A binder at this site must cover exposed aromatic and aliphatic side chains while also accommodating carboxylates, amides and bare loop backbone, all of which give up water when buried. The surface belongs to a DUF2442 domain-containing protein from the Terrabacteria group, and the binder is an antibody Fv. All structures and binding outcomes here are computed predictions, not experimental measurements.

Target sequence: MLQPKIKKVVPLKDYKLLLSYETGENKVFAVKPYIAGNWYGELRDISYFKTVHLIPDGTGIAWTNGQDIAPHELYEQSSPL

Starting design: VH: QVQLQQSDAELVKPGASVKISCKASGYNFTGGLMHWVKQKPEQGLEWIGYIRPRYGYTKYNEKFKGKATLTADKSSSTAYMQLNSLTSEDSAVYFCKMPKYEYWGQGTTLTVSS VL: DIVMTQSQKFMSTSLGNRVSVTCKASQNVSRMVAWFQQKPGQSPKTLIYSASNRASGVPDRFTGSGSGTDFTLTINNVQSEDLAEYFCQQTLSETKTFGGGTKLEIK

This is the structural model for those sequences.
Amino acid sequence: MLQPKIKKVVPLKDYKLLLSYETGENKVFAVKPYIAGNWYGELRDISYFKTVHLIPDGTGIAWTNGQDIAPHELYEQSSPL
Amino acid sequence: QVQLQQSDAELVKPGASVKISCKASGYNFTGGLMHWVKQKPEQGLEWIGYIRPRYGYTKYNEKFKGKATLTADKSSSTAYMQLNSLTSEDSAVYFCKMPKYEYWGQGTTLTVSS
Amino acid sequence: DIVMTQSQKFMSTSLGNRVSVTCKASQNVSRMVAWFQQKPGQSPKTLIYSASNRASGVPDRFTGSGSGTDFTLTINNVQSEDLAEYFCQQTLSETKTFGGGTKLEIK
Repeated sequence: MLQPKIKKVVPLKDYKLLLSYETGENKVFAVKPYIAGNWYGELRDISYFKTVHLIPDGTGIAWTNGQDIAPHELYEQSSPL
Repeated sequence: QVQLQQSDAELVKPGASVKISCKASGYNFTGGLMHWVKQKPEQGLEWIGYIRPRYGYTKYNEKFKGKATLTADKSSSTAYMQLNSLTSEDSAVYFCKMPKYEYWGQGTTLTVSS
Repeated sequence: DIVMTQSQKFMSTSLGNRVSVTCKASQNVSRMVAWFQQKPGQSPKTLIYSASNRASGVPDRFTGSGSGTDFTLTINNVQSEDLAEYFCQQTLSETKTFGGGTKLEIK
């Protein structure tokens, strides 16, 4: 099942992301549970965390060094604003 | 065990093109990035760009736009870098690098000679 | 582009000594700096990521420090196998950039 496309991602305090979907939905996703080990541990750096951006065509998000989170996890595990 | 195996050294003439390969094993190829780095003797290291194999998305250092083209074949877990319109300035060792597990390929030496 | 400057191109030391390799960024890169070791004839090897975290398999005698613009790789109790060139890299911006390198010689 395809998730809706993401129009905008905004980094928030406490390692959260505001996700704005093309459906008009606004959802908040908690990244903190993912921040472990050497790969995702880089996200602990706030300046780096703020580099989050959309994958082209709104199919997902990523950080500049390559970390991403599966689109279905973003949609299913986020909370309505 | 993660491994990055690059193609053999190349000796080519100016004006030609070359395609260097980097075969990944021991991890999920589509779940990471593949970076490419150039090293000339006495000049250090230059970042060329990366490809994200899952989406085919690429990002290039401005210096290498038009010179380098990055591609990936998910079915063979292989990343490629094509270098066009070769000159002596392209003679270098080229590395692929996978940052998720901090692995570097063994390097591919390119010699451009008339 | 963020310029990474390693002001010393060469350093010489003796076995057992402590040596510090420095790296300065042209703008704030937070803690997003990596250090690499390249022994003659070999591929680079990651020593440090995120300024101070040792990569897997790297001995405790290698330590990294700094944030913002000033970064240091410290090698304690220098061993003969530490003969290498050492590079810093900033990994905050999209265009990654390396320092010019510091060659460590052991007398």

Binder residues are marked HC or LC, for heavy or light chain, and numbered sequentially along each; unmarked residues are the target's. Each variant is compared with the parent sequence, the best design up to that point.

## Variant 1: CDR-H3

HC P99S is predicted to boost binding. Proline only rests against Trp39, whereas serine keeps that contact and adds a hydrogen bond to the Asn65 backbone. HC Tyr57 also gains contact with Ile55. A small hydroxyl probably suits this spot because it can satisfy the backbone without crowding the indole. The change is carried forward.

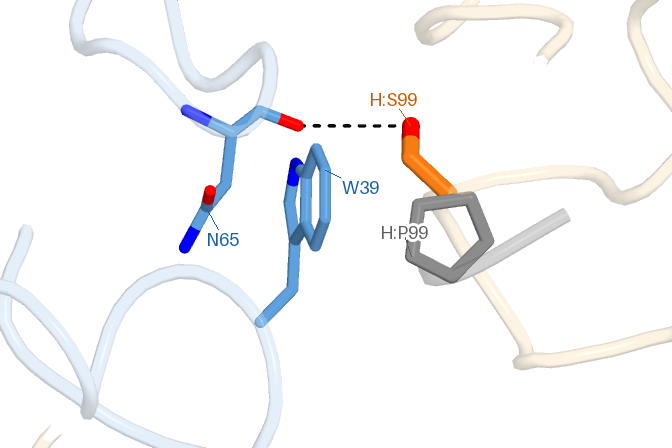
HC P99S beside Trp39 and Asn65, with the old side chain gray, the new one orange and target residues blue. Only one of the repeated predictions is pictured each time, with dashes for its possible hydrogen bonds; some don't hold up in repeat predictions, and the text doesn't count them.

## Variant 2: CDR-H1 and CDR-L3

With HC N28D/LC E94Q, predicted affinity increases. HC position 28 has no steady target contact in either form. LC Gln94 lies against Thr64, as the glutamate did, and adds a hydrogen bond to His53, while LC Lys96 gains one to the Thr64 backbone. A neutral amide may be easier to bury here than a carboxylate, though neither change is tested alone. Both enter the parent sequence.

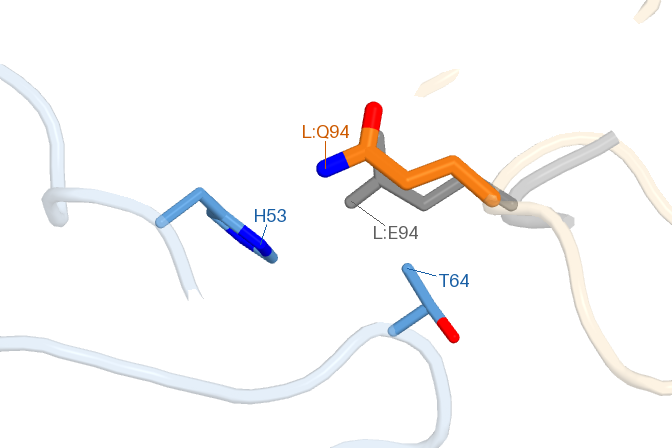
LC E94Q with His53 and Thr64.

## Variant 3: CDR-L1

LC R31Y is predicted to bind more weakly. The arginine only grazes Asp45, and the tyrosine hydrogen-bonds to it through its own backbone, which requires no aromatic ring. The contacts do not explain the decline, and arginine stays.

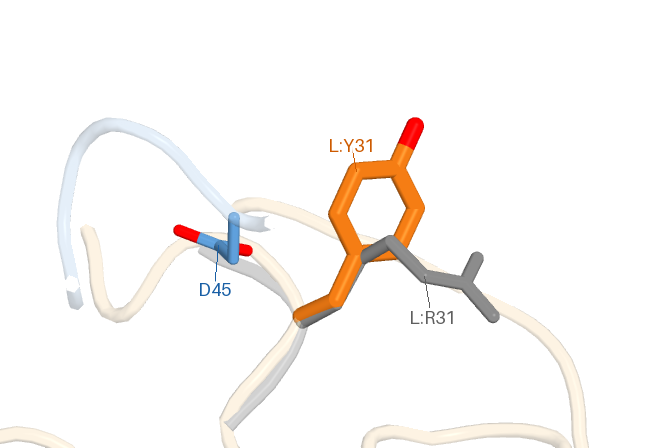
LC R31Y near Asp45.

## Variant 4: CDR-H3

HC S99L is predicted to destabilize the complex. Leucine touches Asn65 but gives up serine's backbone hydrogen bond and Trp39 contact. The bond from LC Lys96 to Thor64's neighbourhood, specifically its backbone, also goes, as does HC Arg52's packing on Asp68. A bulky hydrocarbon seems ill suited to this polar spot, so serine is retained.

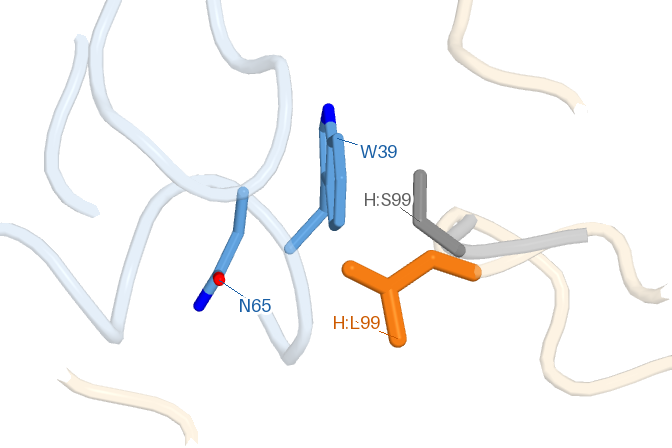
HC S99L with Trp39 and Asn65.

## Variant 5: CDR-L1

LC S30K is a far poorer predicted binder and is dropped. Serine hydrogen-bonds to Asp45, but lysine forms no salt bridge in its place and merely brushes Ser47. LC Met32 loses Asp45 too, and HC Leu33 loses Asn65. Lysine is probably too long to pair with a carboxylate this close: opposite charges still need suitable geometry.

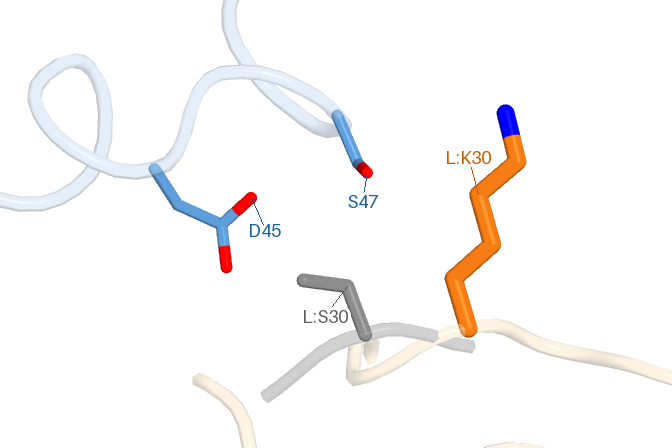
LC S30K with Asp45 and Ser47.

## Variant 6: CDR-L3

LC K96S is predicted to diminish binding. Lysine reaches both Asn65 and the Thr64 backbone with hydrogen bonds, while the shorter serine makes no lasting contact. The bonds from LC Thr91 to Asn65 and LC Gln94 to His53 also disappear, suggesting that lysine helps seat the whole loop. It remains in place.

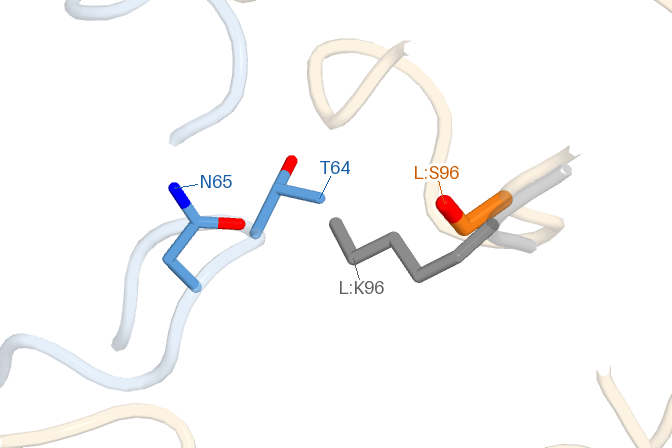
LC K96S with Thr64 and Asn65.

## Variant 7: CDR-H1

Predicted affinity decreases sharply with HC L33T. Leucine covers Asn65 and Gly66; threonine instead touches Trp39 and hydrogen-bonds to the Gly66 backbone. HC Tyr50 gains a bond to the Thr64 backbone, but LC Leu92 loses one, and LC Gln94 leaves His53 and Thr64. The new bonds apparently cannot repay the lost packing and disturbed light-chain contacts, so leucine is kept.

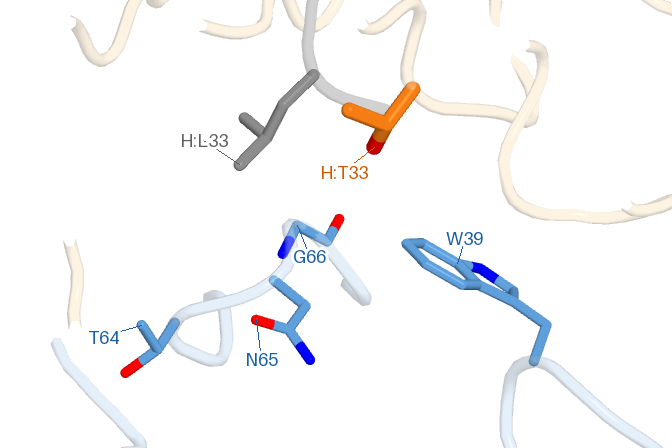
HC L33T among Trp39, Thr64, Asn65 and Gly66.

## Variant 8: CDR-H2

HC Y50L is predicted to bind much more weakly and is discarded. The tyrosine has only slight contact with Thr64, and leucine has no steady contact at all. Yet HC Tyr57 loses Ile55, LC Gln94 its bond to His53, and LC Lys96 its bond to Thr64. The ring may therefore brace the binder residues that do the touching.

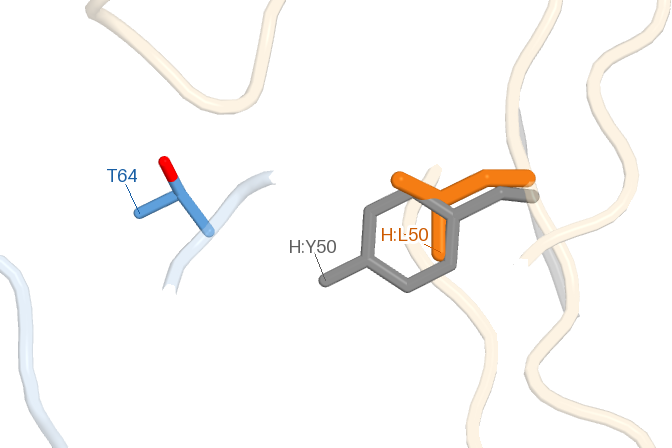
HC Y50L near Thr64.

## Variant 9: CDR-L1

LC R31D is predicted to destabilize the complex severely. Arginine's light touch on Asp45 vanishes, and LC Leu92 loses Ser47 and its backbone bond to Thr64. Repulsion between the new carboxylate and Asp45 is a plausible cause. The parent sequence stands.

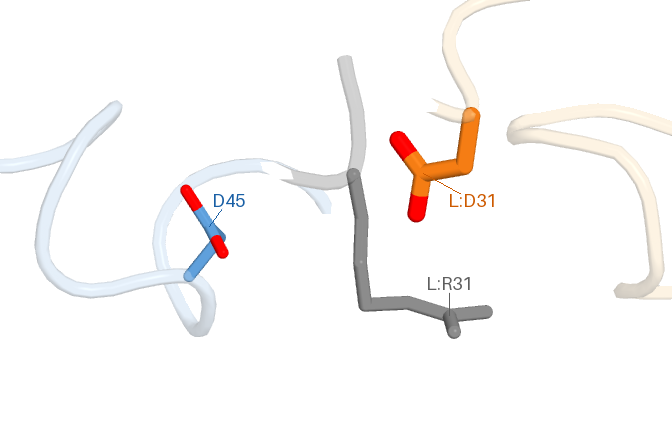
LC R31D near Asp45.

## Variant 10: CDR-H2

HC R52K/Y55N is a much poorer predicted binder and is not retained. In the parent sequence, HC Arg52 lies over Gly66 and Asp68, hydrogen-bonding to the first's backbone and forming a salt bridge with the second, while HC Tyr55 covers Ile55. The variant cannot be placed reliably on the target, so its contacts are unknown. Removing two broad, flat groups may cost too much packing, but their effects cannot be separated.

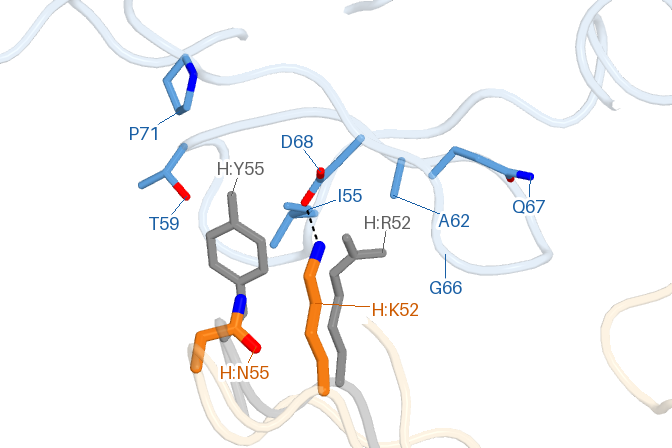
HC R52K/Y55N with nearby target residues including Ile55, Gly66 and Asp68.

## Variant 11: CDR-L1

LC R31I leaves predicted affinity essentially unchanged. Isoleucine packs against Asp45, which arginine only skims, while HC Arg52's packing on Asp68 and HC Tyr57's on Ile55 lapse. Positive charge thus seems dispensable at this position, although why isoleucine is tolerated better than tyrosine is unclear. With no gain, arginine stays.

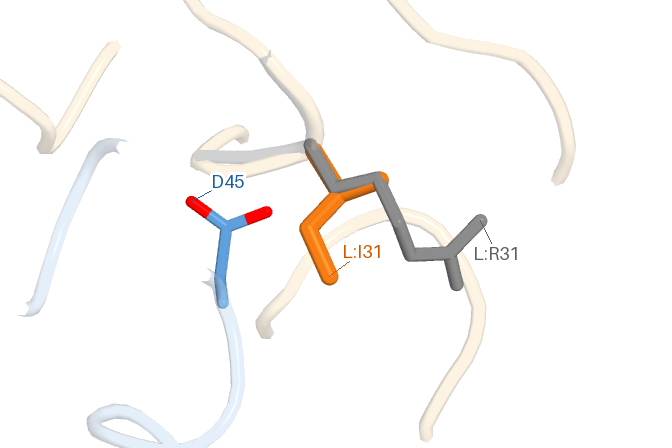
LC R31I beside Asp45.

## Variant 12: CDR-H1 and CDR-L3

HC L33T/LC L92A is predicted to diminish binding greatly and is set aside. Threonine again trades leucine's packing for Trp39 contact and a Gly66 backbone bond. Alanine loses LC Leu92's contacts with Ser47, Tyr48 and Thr64, and the binder shifts on the target. Since HC L33T alone already carries a large predicted penalty, alanine's share is uncertain.

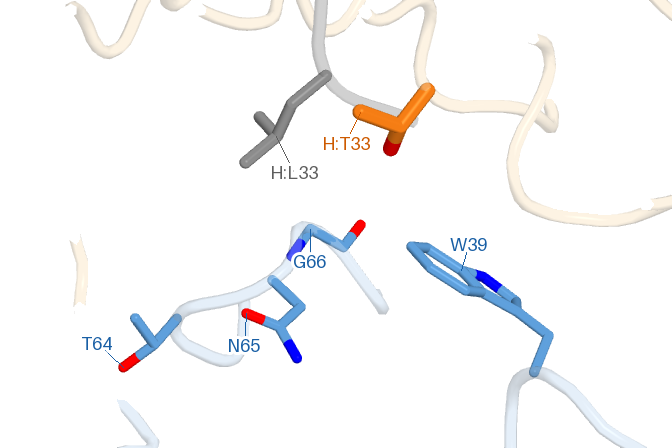
HC L33T, one of the paired changes, with Trp39, Thr64, Asn65 and Gly66.

## Variant 13: CDR-H2

HC R52F is predicted to bind more tightly. Phenylalanine gives up the Asp68 salt bridge and Gly66 backbone bond but still covers both residues. HC Tyr55 now packs on Asp68 and hydrogen-bonds to it. Glycine leaves its backbone open to a flat ring, and with tyrosine partnering the carboxylate, arginine's charge appears unnecessary. The change joins the parent sequence.

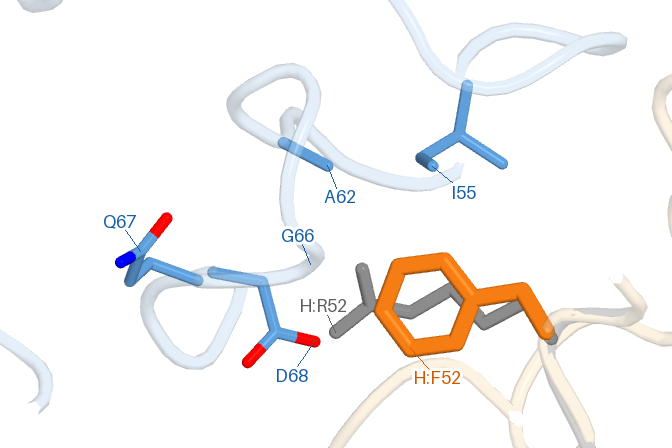
HC R52F with target residues including Ile55, Gly66 and Asp68.

## Variant 14: CDR-H1 and CDR-H3

Predicted affinity decreases steeply for HC L33I/S99L, and neither change is kept. Isoleucine retains Gly66 but loses Asn65, while HC Leu99 again touches Asn65 at the expense of Trp39 and the backbone bond. HC S99L alone costs less in an earlier parent sequence, hinting that isoleucine's different branching adds to the damage, though it is never isolated.

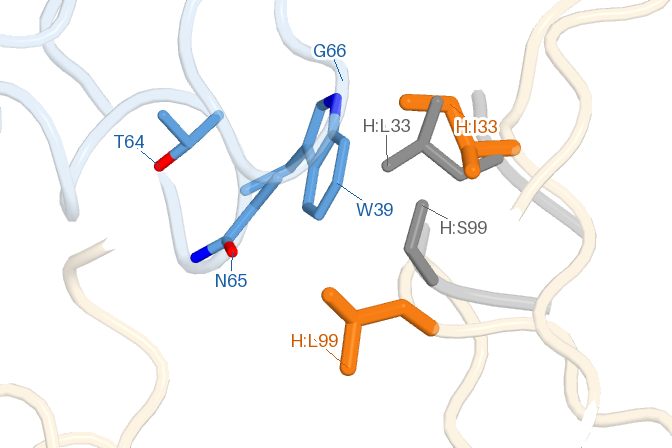
HC L33I/S99L with Trp39, Thr64, Asn65 and Gly66.

## Variant 15: CDR-H2

HC F52T is predicted to bind more weakly. Threonine loses the ring's contacts with Gly66 and Asp68 and makes no steady ones of its own. A new hydrogen bond from HC Tyr57 to Asp57 does not compensate. The position seems to need a side chain large enough to cover the loop, so phenylalanine stays.

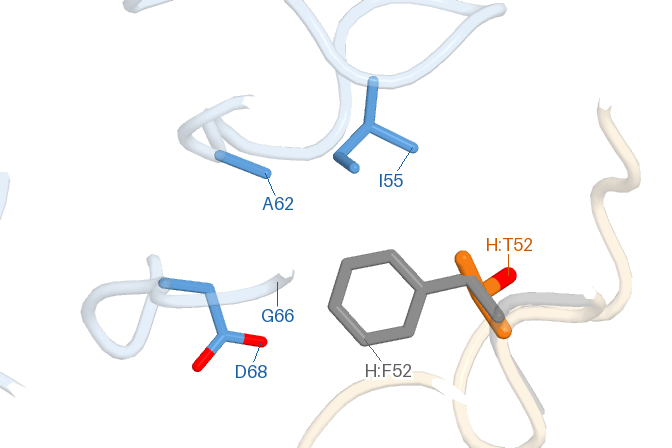
HC F52T with Ile55, Ala62, Gly66 and Asp68.

## What this target wants

The best design is variant 13, carrying HC N28D/R52F/P99S and LC E94Q. It is a far better predicted binder than the starting design, and its interface is modelled with confidence.

Final design: VH: QVQLQQSDAELVKPGASVKISCKASGYDFTGGLMHWVKQKPEQGLEWIGYIFPRYGYTKYNEKFKGKATLTADKSSSTAYMQLNSLTSEDSAVYFCKMSKYEYWGQGTTLTVSS VL: DIVMTQSQKFMSTSLGNRVSVTCKASQNVSRMVAWFQQKPGQSPKTLIYSASNRASGVPDRFTGSGSGTDFTLTINNVQSEDLAEYFCQQTLSQTKTFGGGTKLEIK

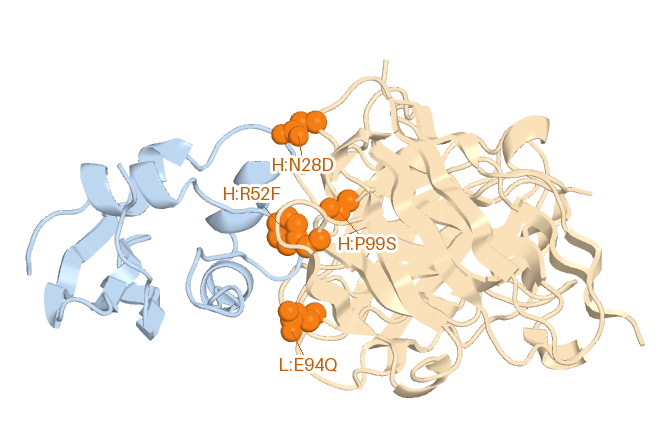
The final complex, with the target pale blue, the binder pale orange and side chains that differ from the start as orange spheres.

The predictions favor a close fit around the target loop from Thr64 to Asp68. Packing comes from leucine at HC 33 and phenylalanine at HC 52, with tyrosine at HC 50 as likely support. Hydrogen bonds come from a small serine at HC 99 and a long lysine at LC 96, while HC Arg54 and HC Tyr55 partner Asp68. Around this core, LC Ser30 bonds to Asp45, LC Gln94 bonds to His53, LC Met32 and LC Leu92 cover Tyr48, and HC Tyr57 covers Ile55 and Pro56.

The predictions disfavor leucine at HC 99, lysine at LC 30, and tyrosine or especially aspartate at LC 31. They also disfavor smaller replacements at HC 33, HC 50, HC 52 and LC 96, even where a new hydrogen bond appears.